An aspartate on one helix of bS16, a protein of the bacterial small ribosomal subunit, sits in mixed company. Beside it lies a patch of hydrophobic side chains, bordered by lysines and an arginine. An antibody Fv was designed against this surface.

The target: MVTIRLTRKGMKKAPMYRVVVADSRARRDGRFIENVGVYNPKDPKAIGTLKKDRIDYWISKGAKPSDAVRTLINRVAKAS

The starting design: VH: QVQLVQSGAELKKPGSSVKVSCKASGYDLDYPAINWVKQAPGQGLEWIGRIYPEDGDTHYNQDFKDKATLTVDKSTNTAYMELSSLRSEDTAVYYCARGSLTFIGDWGQGTLVTVSS VL: DIQMTQSPSTLSASVGDRVTITCKASENIKKRLSWYQQKPGKAPKLLIYGANILQTGVPSRFSGSGSGTDFTLTISSLQPDDFATYYCGQSYKSPSTFGQGTKVEVK

Here is the predicted structure of the unmutated complex.
Amino acid sequence: MVTIRLTRKGMKKAPMYRVVVADSRARRDGRFIENVGVYNPKDPKAIGTLKKDRIDYWISKGAKPSDAVRTLINRVAKAS
Amino acid sequence: QVQLVQSGAELKKPGSSVKVSCKASGYDLDYPAINWVKQAPGQGLEWIGRIYPEDGDTHYNQDFKDKATLTVDKSTNTAYMELSSLRSEDTAVYYCARGSLTFIGDWGQGTLVTVSS
Amino acid sequence: DIQMTQSPSTLSASVGDRVTITCKASENIKKRLSWYQQKPGKAPKLLIYGANILQTGVPSRFSGSGSGTDFTLTISSLQPDDFATYYCGQSYKSPSTFGQGTKVEVK
Repeated sequence: MVTIRLTRKGMKKAPMYRVVVADSRARRDGRFIENVGVYNPKDPKAIGTLKKDRIDYWISKGAKPSDAVRTLINRVAKAS
Repeated sequence: QVQLVQSGAELKKPGSSVKVSCKASGYDLDYPAINWVKQAPGQGLEWIGRIYPEDGDTHYNQDFKDKATLTVDKSTNTAYMELSSLRSEDTAVYYCARGSLTFIGDWGQGTLVTVSS
Repeated sequence: DIQMTQSPSTLSASVGDRVTITCKASENIKKRLSWYQQKPGKAPKLLIYGANILQTGVPSRFSGSGSGTDFTLTISSLQPDDFATYYCGQSYKSPSTFGQGTKVEVK
């Protein structure tokens, strides 16, 4: 199964995440199929760095967003 | 297979209201958004608005903000559109449609609302 | 609001013809353009999104192209099932808007 999830990027006190498409059996911070954005939890204005068209493509192909990604996607959808 | 099944046709008098339902199967309404579209007889497509089922937030076309109210009941996997103060120009087929971040996807079969005195 | 203008409004064609329908947006919408097919008494059906991405289950004789403001839907060899009304639509900017439609009918 293909999922869309966050992988850790950045430092302990300055956390950053990649939003990635990956096989659900892959480790959280392991190999991924595609990077579809970056998320900084301390900067909500950086939500606009998501690749909306790529996320839509993968969801149309059956990819399942994690709960965290689903919340993030819904915030991005409203800001547009 | 994703399906949106809408409630049946409605015949209404001017001044009344109507609530159209849109039940999802094969897909959770929590994500993505649900859009509503009007098609008057012999006319094109007009976007009414959309609802984000995760938290119930809505965006309305300004032309419909005083006409339509969008809600969702996640426990029954059903979205609703209520039209108030019905007039003859509200006679149309109303569609619900699954929304993505960048496009409108799968459509329900439509609900005819007829408003006549 | 972004206005979507289709041409032609009506198109007469025969089975086997190459059919081309255009859609112009009043402002740049990138590639965020969708095409829909609607038959009488039926809901619209998504054919193409992102200007050129075929929806699952749509025959390969349908294709889309364009970016910015000018977009084209092409049917490479028209089939009997393809006589319908076609709409373009955008969800780049709220409110979502649609073209006025192009009716493809039997010549």

All structures and binding outcomes here are computed predictions, and none comes from an assay. Numbering runs sequentially along each chain. Binder residues are labelled heavy or light, and the rest, such as that aspartate, D56, are the target's.

## Step 1: heavy Y52S + L101Y

Heavy Y52 rested on A77 and K78. Heavy L101 lay against K52, I55, D56, I73 and A77, its backbone hydrogen-bonded to D56. With both replaced, predicted affinity went down. No reliable pose emerged, leaving neither replacement individually to blame.

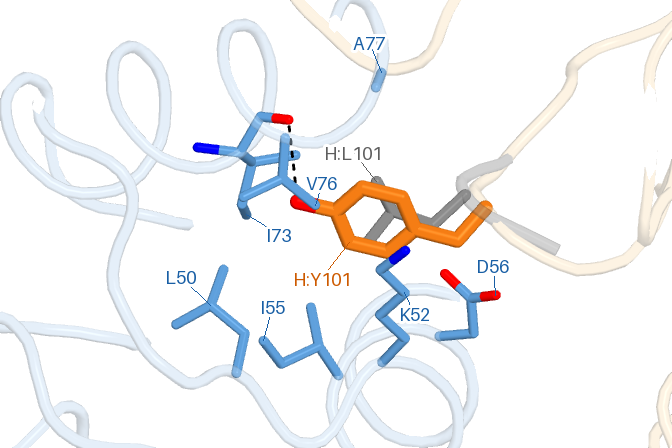
Heavy L101Y near target I55, D56 and I73, with the old side chain gray, the new one orange and target residues blue. These views use one predicted model apiece and draw its polar contacts as dashes; the text follows the consensus of the predictions, so the two can differ.

## Step 2: heavy L101M + T102A

Heavy T102, next to that leucine, touched K52 and hydrogen-bonded to D56 through both backbone and side chain. Replacing the two produced looser predicted binding than the starting design. The pose was again uncertain, though losing threonine's hydroxyl may have contributed.

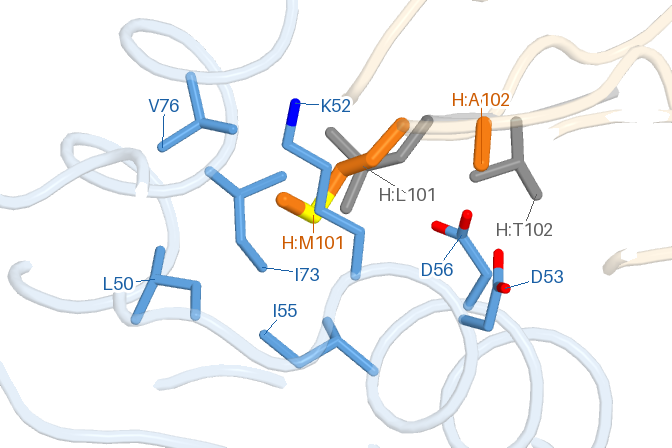
Heavy L101M + T102A beside target K52, I55 and D56.

## Step 3: heavy D57Y + T102R

Heavy D57 formed a salt bridge with K78, while heavy T102 held D56. The replacements appeared inconsequential for predicted binding, yet the antibody sat differently. Heavy Y57 met K51, D53 and R54, and heavy R102 reached S80 and the K45 backbone. The tie therefore said little about the original pose, and the starting design stayed.

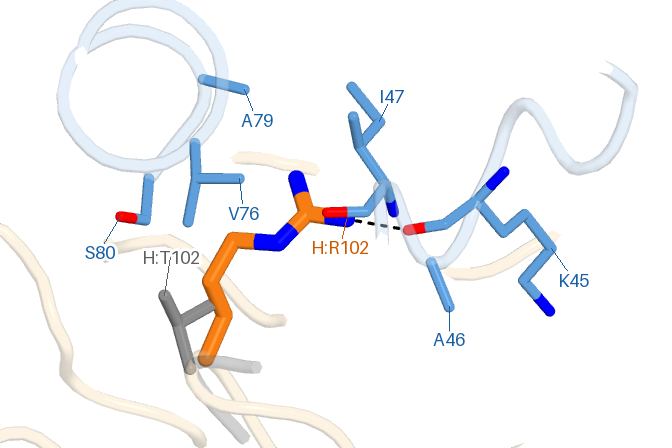
Heavy T102R near target K45 and S80, with the old binder laid onto the new pose.

## Step 4: heavy D30T + light R32Y

Heavy D30 paired with R70. Light R32 paired with D53 but also sat close to the positive K52. In the model, this variant associated more readily and became the best design so far.

Heavy T30 only grazed R70 and N74, light Y32 packed against K52, and light K31 took over the D53 salt bridge. Relief of charge repulsion is a plausible reason, although neither replacement was tried alone.

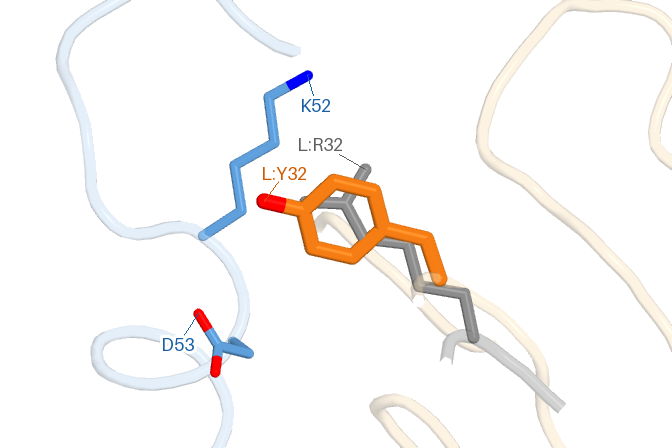
Light R32Y beside target K52 and D53.

## Step 5: heavy Y31L

Heavy Y31 lay against I59, R70 and I73. The leucine variant tied with the best design so far on predicted affinity and was not kept. Heavy L31 made no lasting target contact, suggesting that the tyrosine's packing had been worth little here.

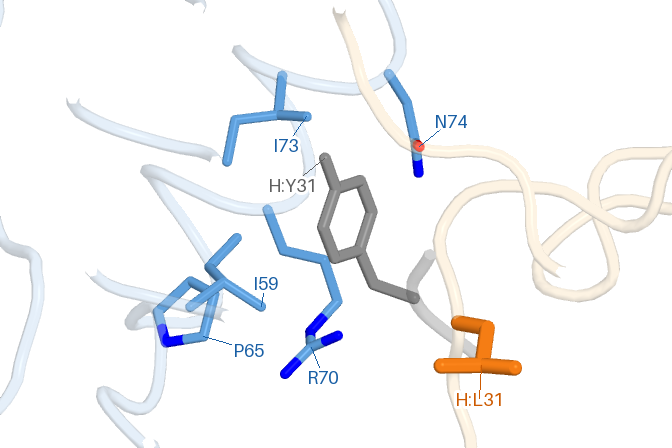
Heavy Y31L near target I59, R70 and I73.

## Step 6: light Y32F + Y49Q

Light Y32 touched K52, while light Y49, a framework residue, covered D56 and Y57 and hydrogen-bonded to S60. With these replacements, predicted binding fell. Light F32 shifted to D53, and light Q49 merely brushed the helix. Losing the broad ring at light 49 may have mattered most.

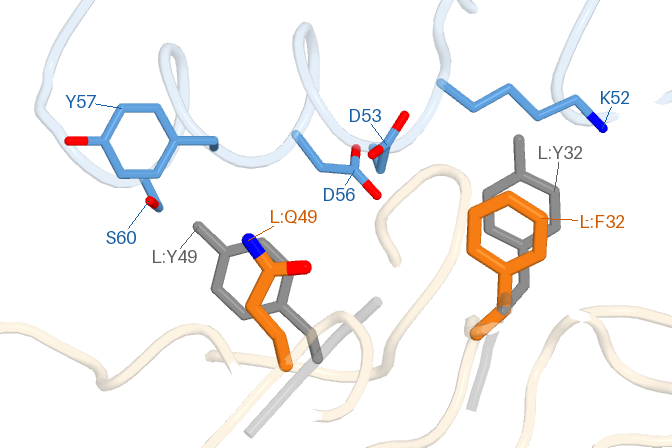
Light Y49Q + Y32F near target K52, D53, D56, Y57 and S60.

## Step 7: heavy T30D + L101F

Heavy T30 hardly reached the target, whereas heavy L101 sat in the hydrophobic patch. Predicted affinity for this variant went down. The aspartate regained its R70 salt bridge, and the phenylalanine added D56 and V76 to the leucine's contacts, so the contacts do not explain the decline.

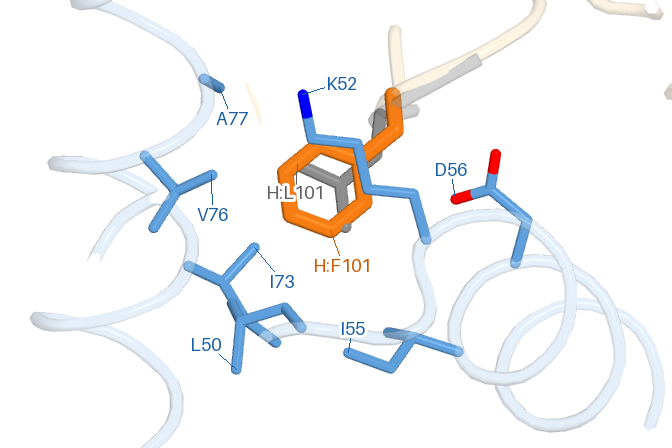
Heavy L101F among target I55, I73, V76 and A77.

## Step 8: light K31Y

Light K31 supplied the salt bridge to D53. Tyrosine there gave looser predicted binding than the best design so far. It found no stable contact, and heavy D57 also stopped packing against K78. The likely cost was depriving D53 of its positive partner.

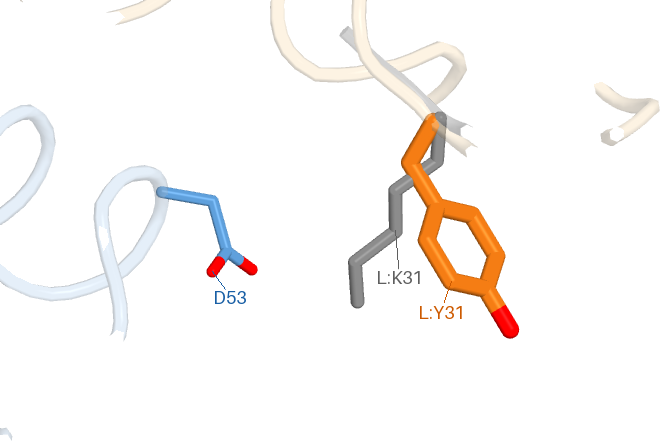
Light K31Y near target D53.

## Step 9: heavy Y52F

Heavy Y52 still rested on A77 and K78. Removing its hydroxyl appeared beneficial to predicted binding, and the replacement was carried forward.

The ring kept both contacts, while heavy R50 gained a hydrogen bond to the A77 backbone, heavy L101 reached V76 and light Y32 reached D53. A purely nonpolar ring may have let the surfaces settle closer.

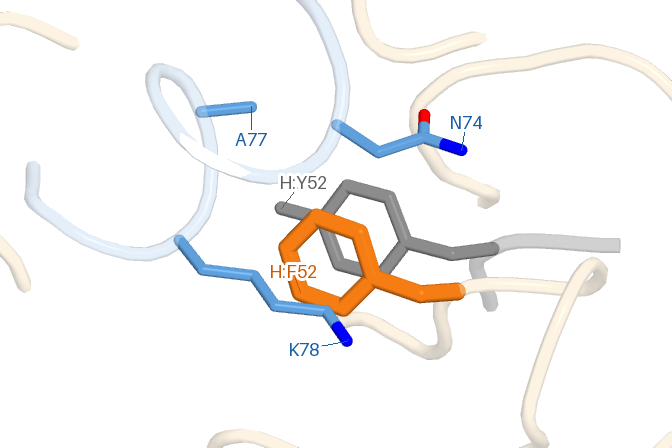
Heavy Y52F beside target N74, A77 and K78.

## Step 10: heavy Y31L + D57V

Heavy Y31 now touched R70 and I73, and heavy D57 paired with K78. The modelled variant associated about as readily as the best design so far, which stayed in place. Heavy L31 only skimmed N74, and heavy V57 packed on K78 without a salt bridge. Perhaps heavy D55, the lysine's other partner, was enough.

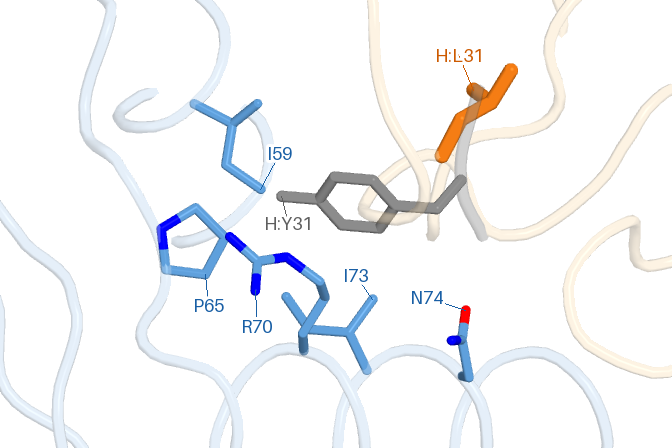
Heavy Y31L near target R70, I73 and N74.

## Step 11: heavy P32G + S100L

Heavy P32 lay against I73 and A77, while heavy S100 scarcely met D56. This variant won on predicted affinity and became the best design so far.

Heavy L100 packed on D56 and I59. The backbones of heavy G32 and T30 hydrogen-bonded to N74, heavy F52 reached it too, and heavy E54 paired with R70, though some light-chain packing was lost. Glycine probably freed the loop to approach N74 while leucine added nonpolar contact, but their shares cannot be separated.

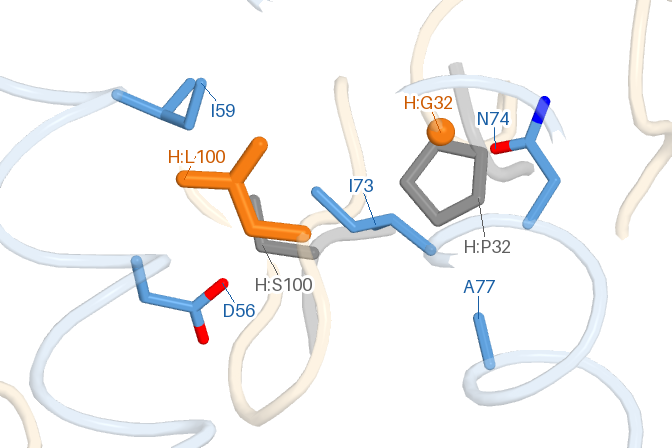
Heavy P32G + S100L near target D56, I59, I73, N74 and A77.

## Step 12: heavy Y31L

In the remodelled loop, heavy Y31 touched I59, P65, R70 and I73. With leucine substituted, predicted binding went up, and the replacement was kept.

Heavy L31 held all four contacts, heavy D28 gained a salt bridge to R70, and packing returned between light Y32 and K52. Heavy T102 also pressed against D56. The same replacement had made no difference in step 5, so the intervening changes, perhaps the neighbouring glycine, apparently brought leucine within reach of the patch.

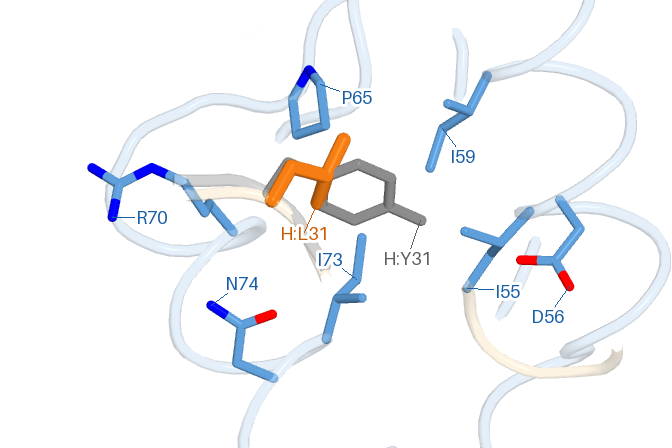
Heavy Y31L among target I59, P65, R70 and I73.

## Step 13: heavy L31F + R98W

Heavy L31 occupied that patch, and heavy R98 just brushed I59. Predicted affinity dropped with these replacements. Heavy F31 kept the leucine's partners, but heavy W98 made no persistent contact, and heavy E54 lost R70 and T71. Added bulk at either position may have disturbed the neighbouring loop.

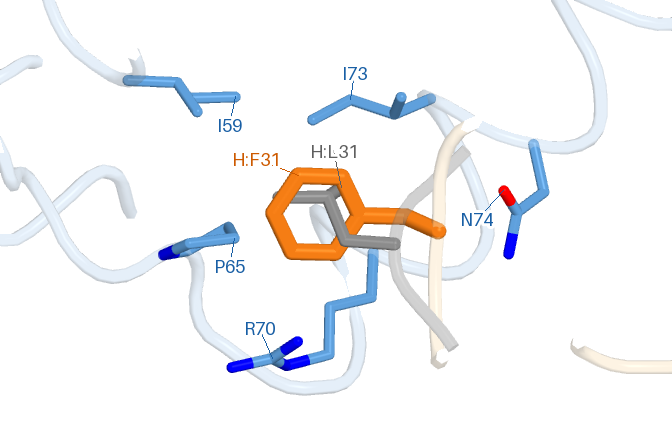
Heavy L31F near target I59, P65, R70 and I73.

## Step 14: heavy L31V + L101W

Both leucines sat on hydrophobic ground, heavy L31 toward I59 and heavy L101 toward I55. Replacing them produced looser predicted binding. Heavy V31 lost I59 and I73, while heavy W101 reached L50 but lost the backbone bond to D56. Valine may have been too short, tryptophan too large, or both.

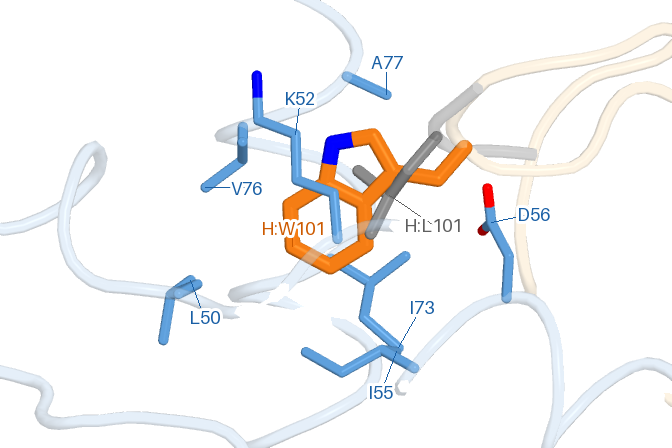
Heavy L101W among target L50, I55, D56, I73 and V76.

## Step 15: heavy T30W + light I53Y

Heavy T30 hydrogen-bonded to R70 and, through its backbone, to N74. Light I53 touched D53. The replacements left predicted binding about the same and were not kept.

Heavy W30 retained the backbone bond and lay against R70. Light Y53 hydrogen-bonded to D53 and R54 and touched Y57, but the light K31 salt bridge and a bond from light T56 to K61 disappeared. Gains and losses seemingly cancelled.

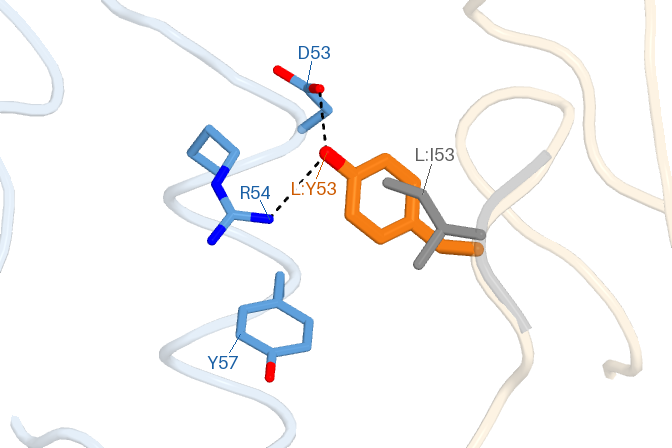
Light I53Y near target D53, R54 and Y57.

## Step 16: heavy T102R

Heavy T102 packed on K52 and D56, with two hydrogen bonds to the latter. The arginine variant lost to the best design so far on predicted affinity. Heavy R102 touched A77 instead, and heavy L100 and light Y49 also left D56. As in step 3, arginine did not pair with the aspartate, probably because it was too long for threonine's place.

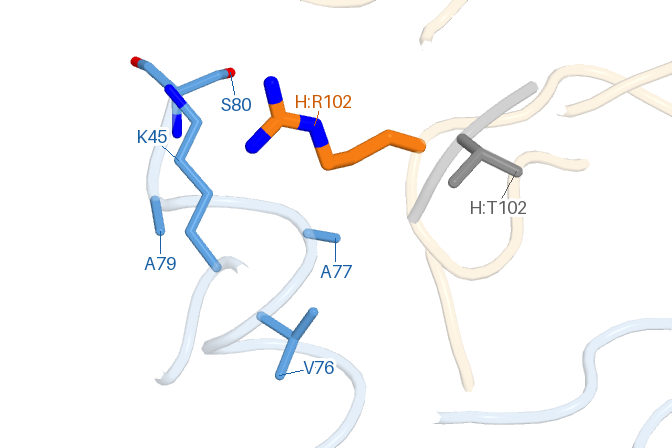
Heavy T102R near target V76, A77 and S80, with the old binder laid onto the new pose.

## What the target wants

The best design came from step 12 and carried heavy D30T + Y31L + P32G + Y52F + S100L and light R32Y. It was predicted to bind far better than the start, with a confidently modelled interface.

The final design: VH: QVQLVQSGAELKKPGSSVKVSCKASGYDLTLGAINWVKQAPGQGLEWIGRIFPEDGDTHYNQDFKDKATLTVDKSTNTAYMELSSLRSEDTAVYYCARGLLTFIGDWGQGTLVTVSS VL: DIQMTQSPSTLSASVGDRVTITCKASENIKKYLSWYQQKPGKAPKLLIYGANILQTGVPSRFSGSGSGTDFTLTISSLQPDDFATYYCGQSYKSPSTFGQGTKVEVK

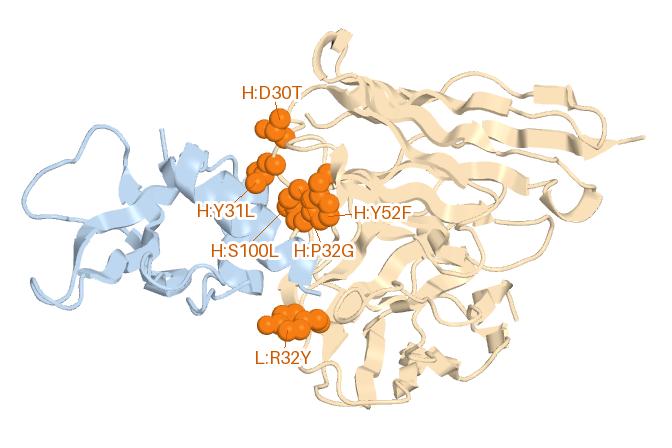
The final complex, with the target pale blue, the binder pale orange and side chains that differ from the start as orange spheres.

The predictions favor leucines at heavy 31, 100 and 101 over the hydrophobic surface around I55, I59, P65, I73 and V76, and phenylalanine at heavy 52 against A77 and K78. D56 suits the small hydroxyl side chain of heavy T102, with light Y49 alongside. N74 takes backbone hydrogen bonds from a loop with glycine at heavy 32.

Around the edge, the preferred design offered opposite charges: heavy D28 and E54 for R70, heavy D55 and D57 for K78, and light K31 for D53. Neutral light Y32 faced K52.

The predictions argue against arginine at heavy 102 and tyrosine at light 31. They also caution against replacing heavy L101, since every variant that did so fared worse, although each carried a second change.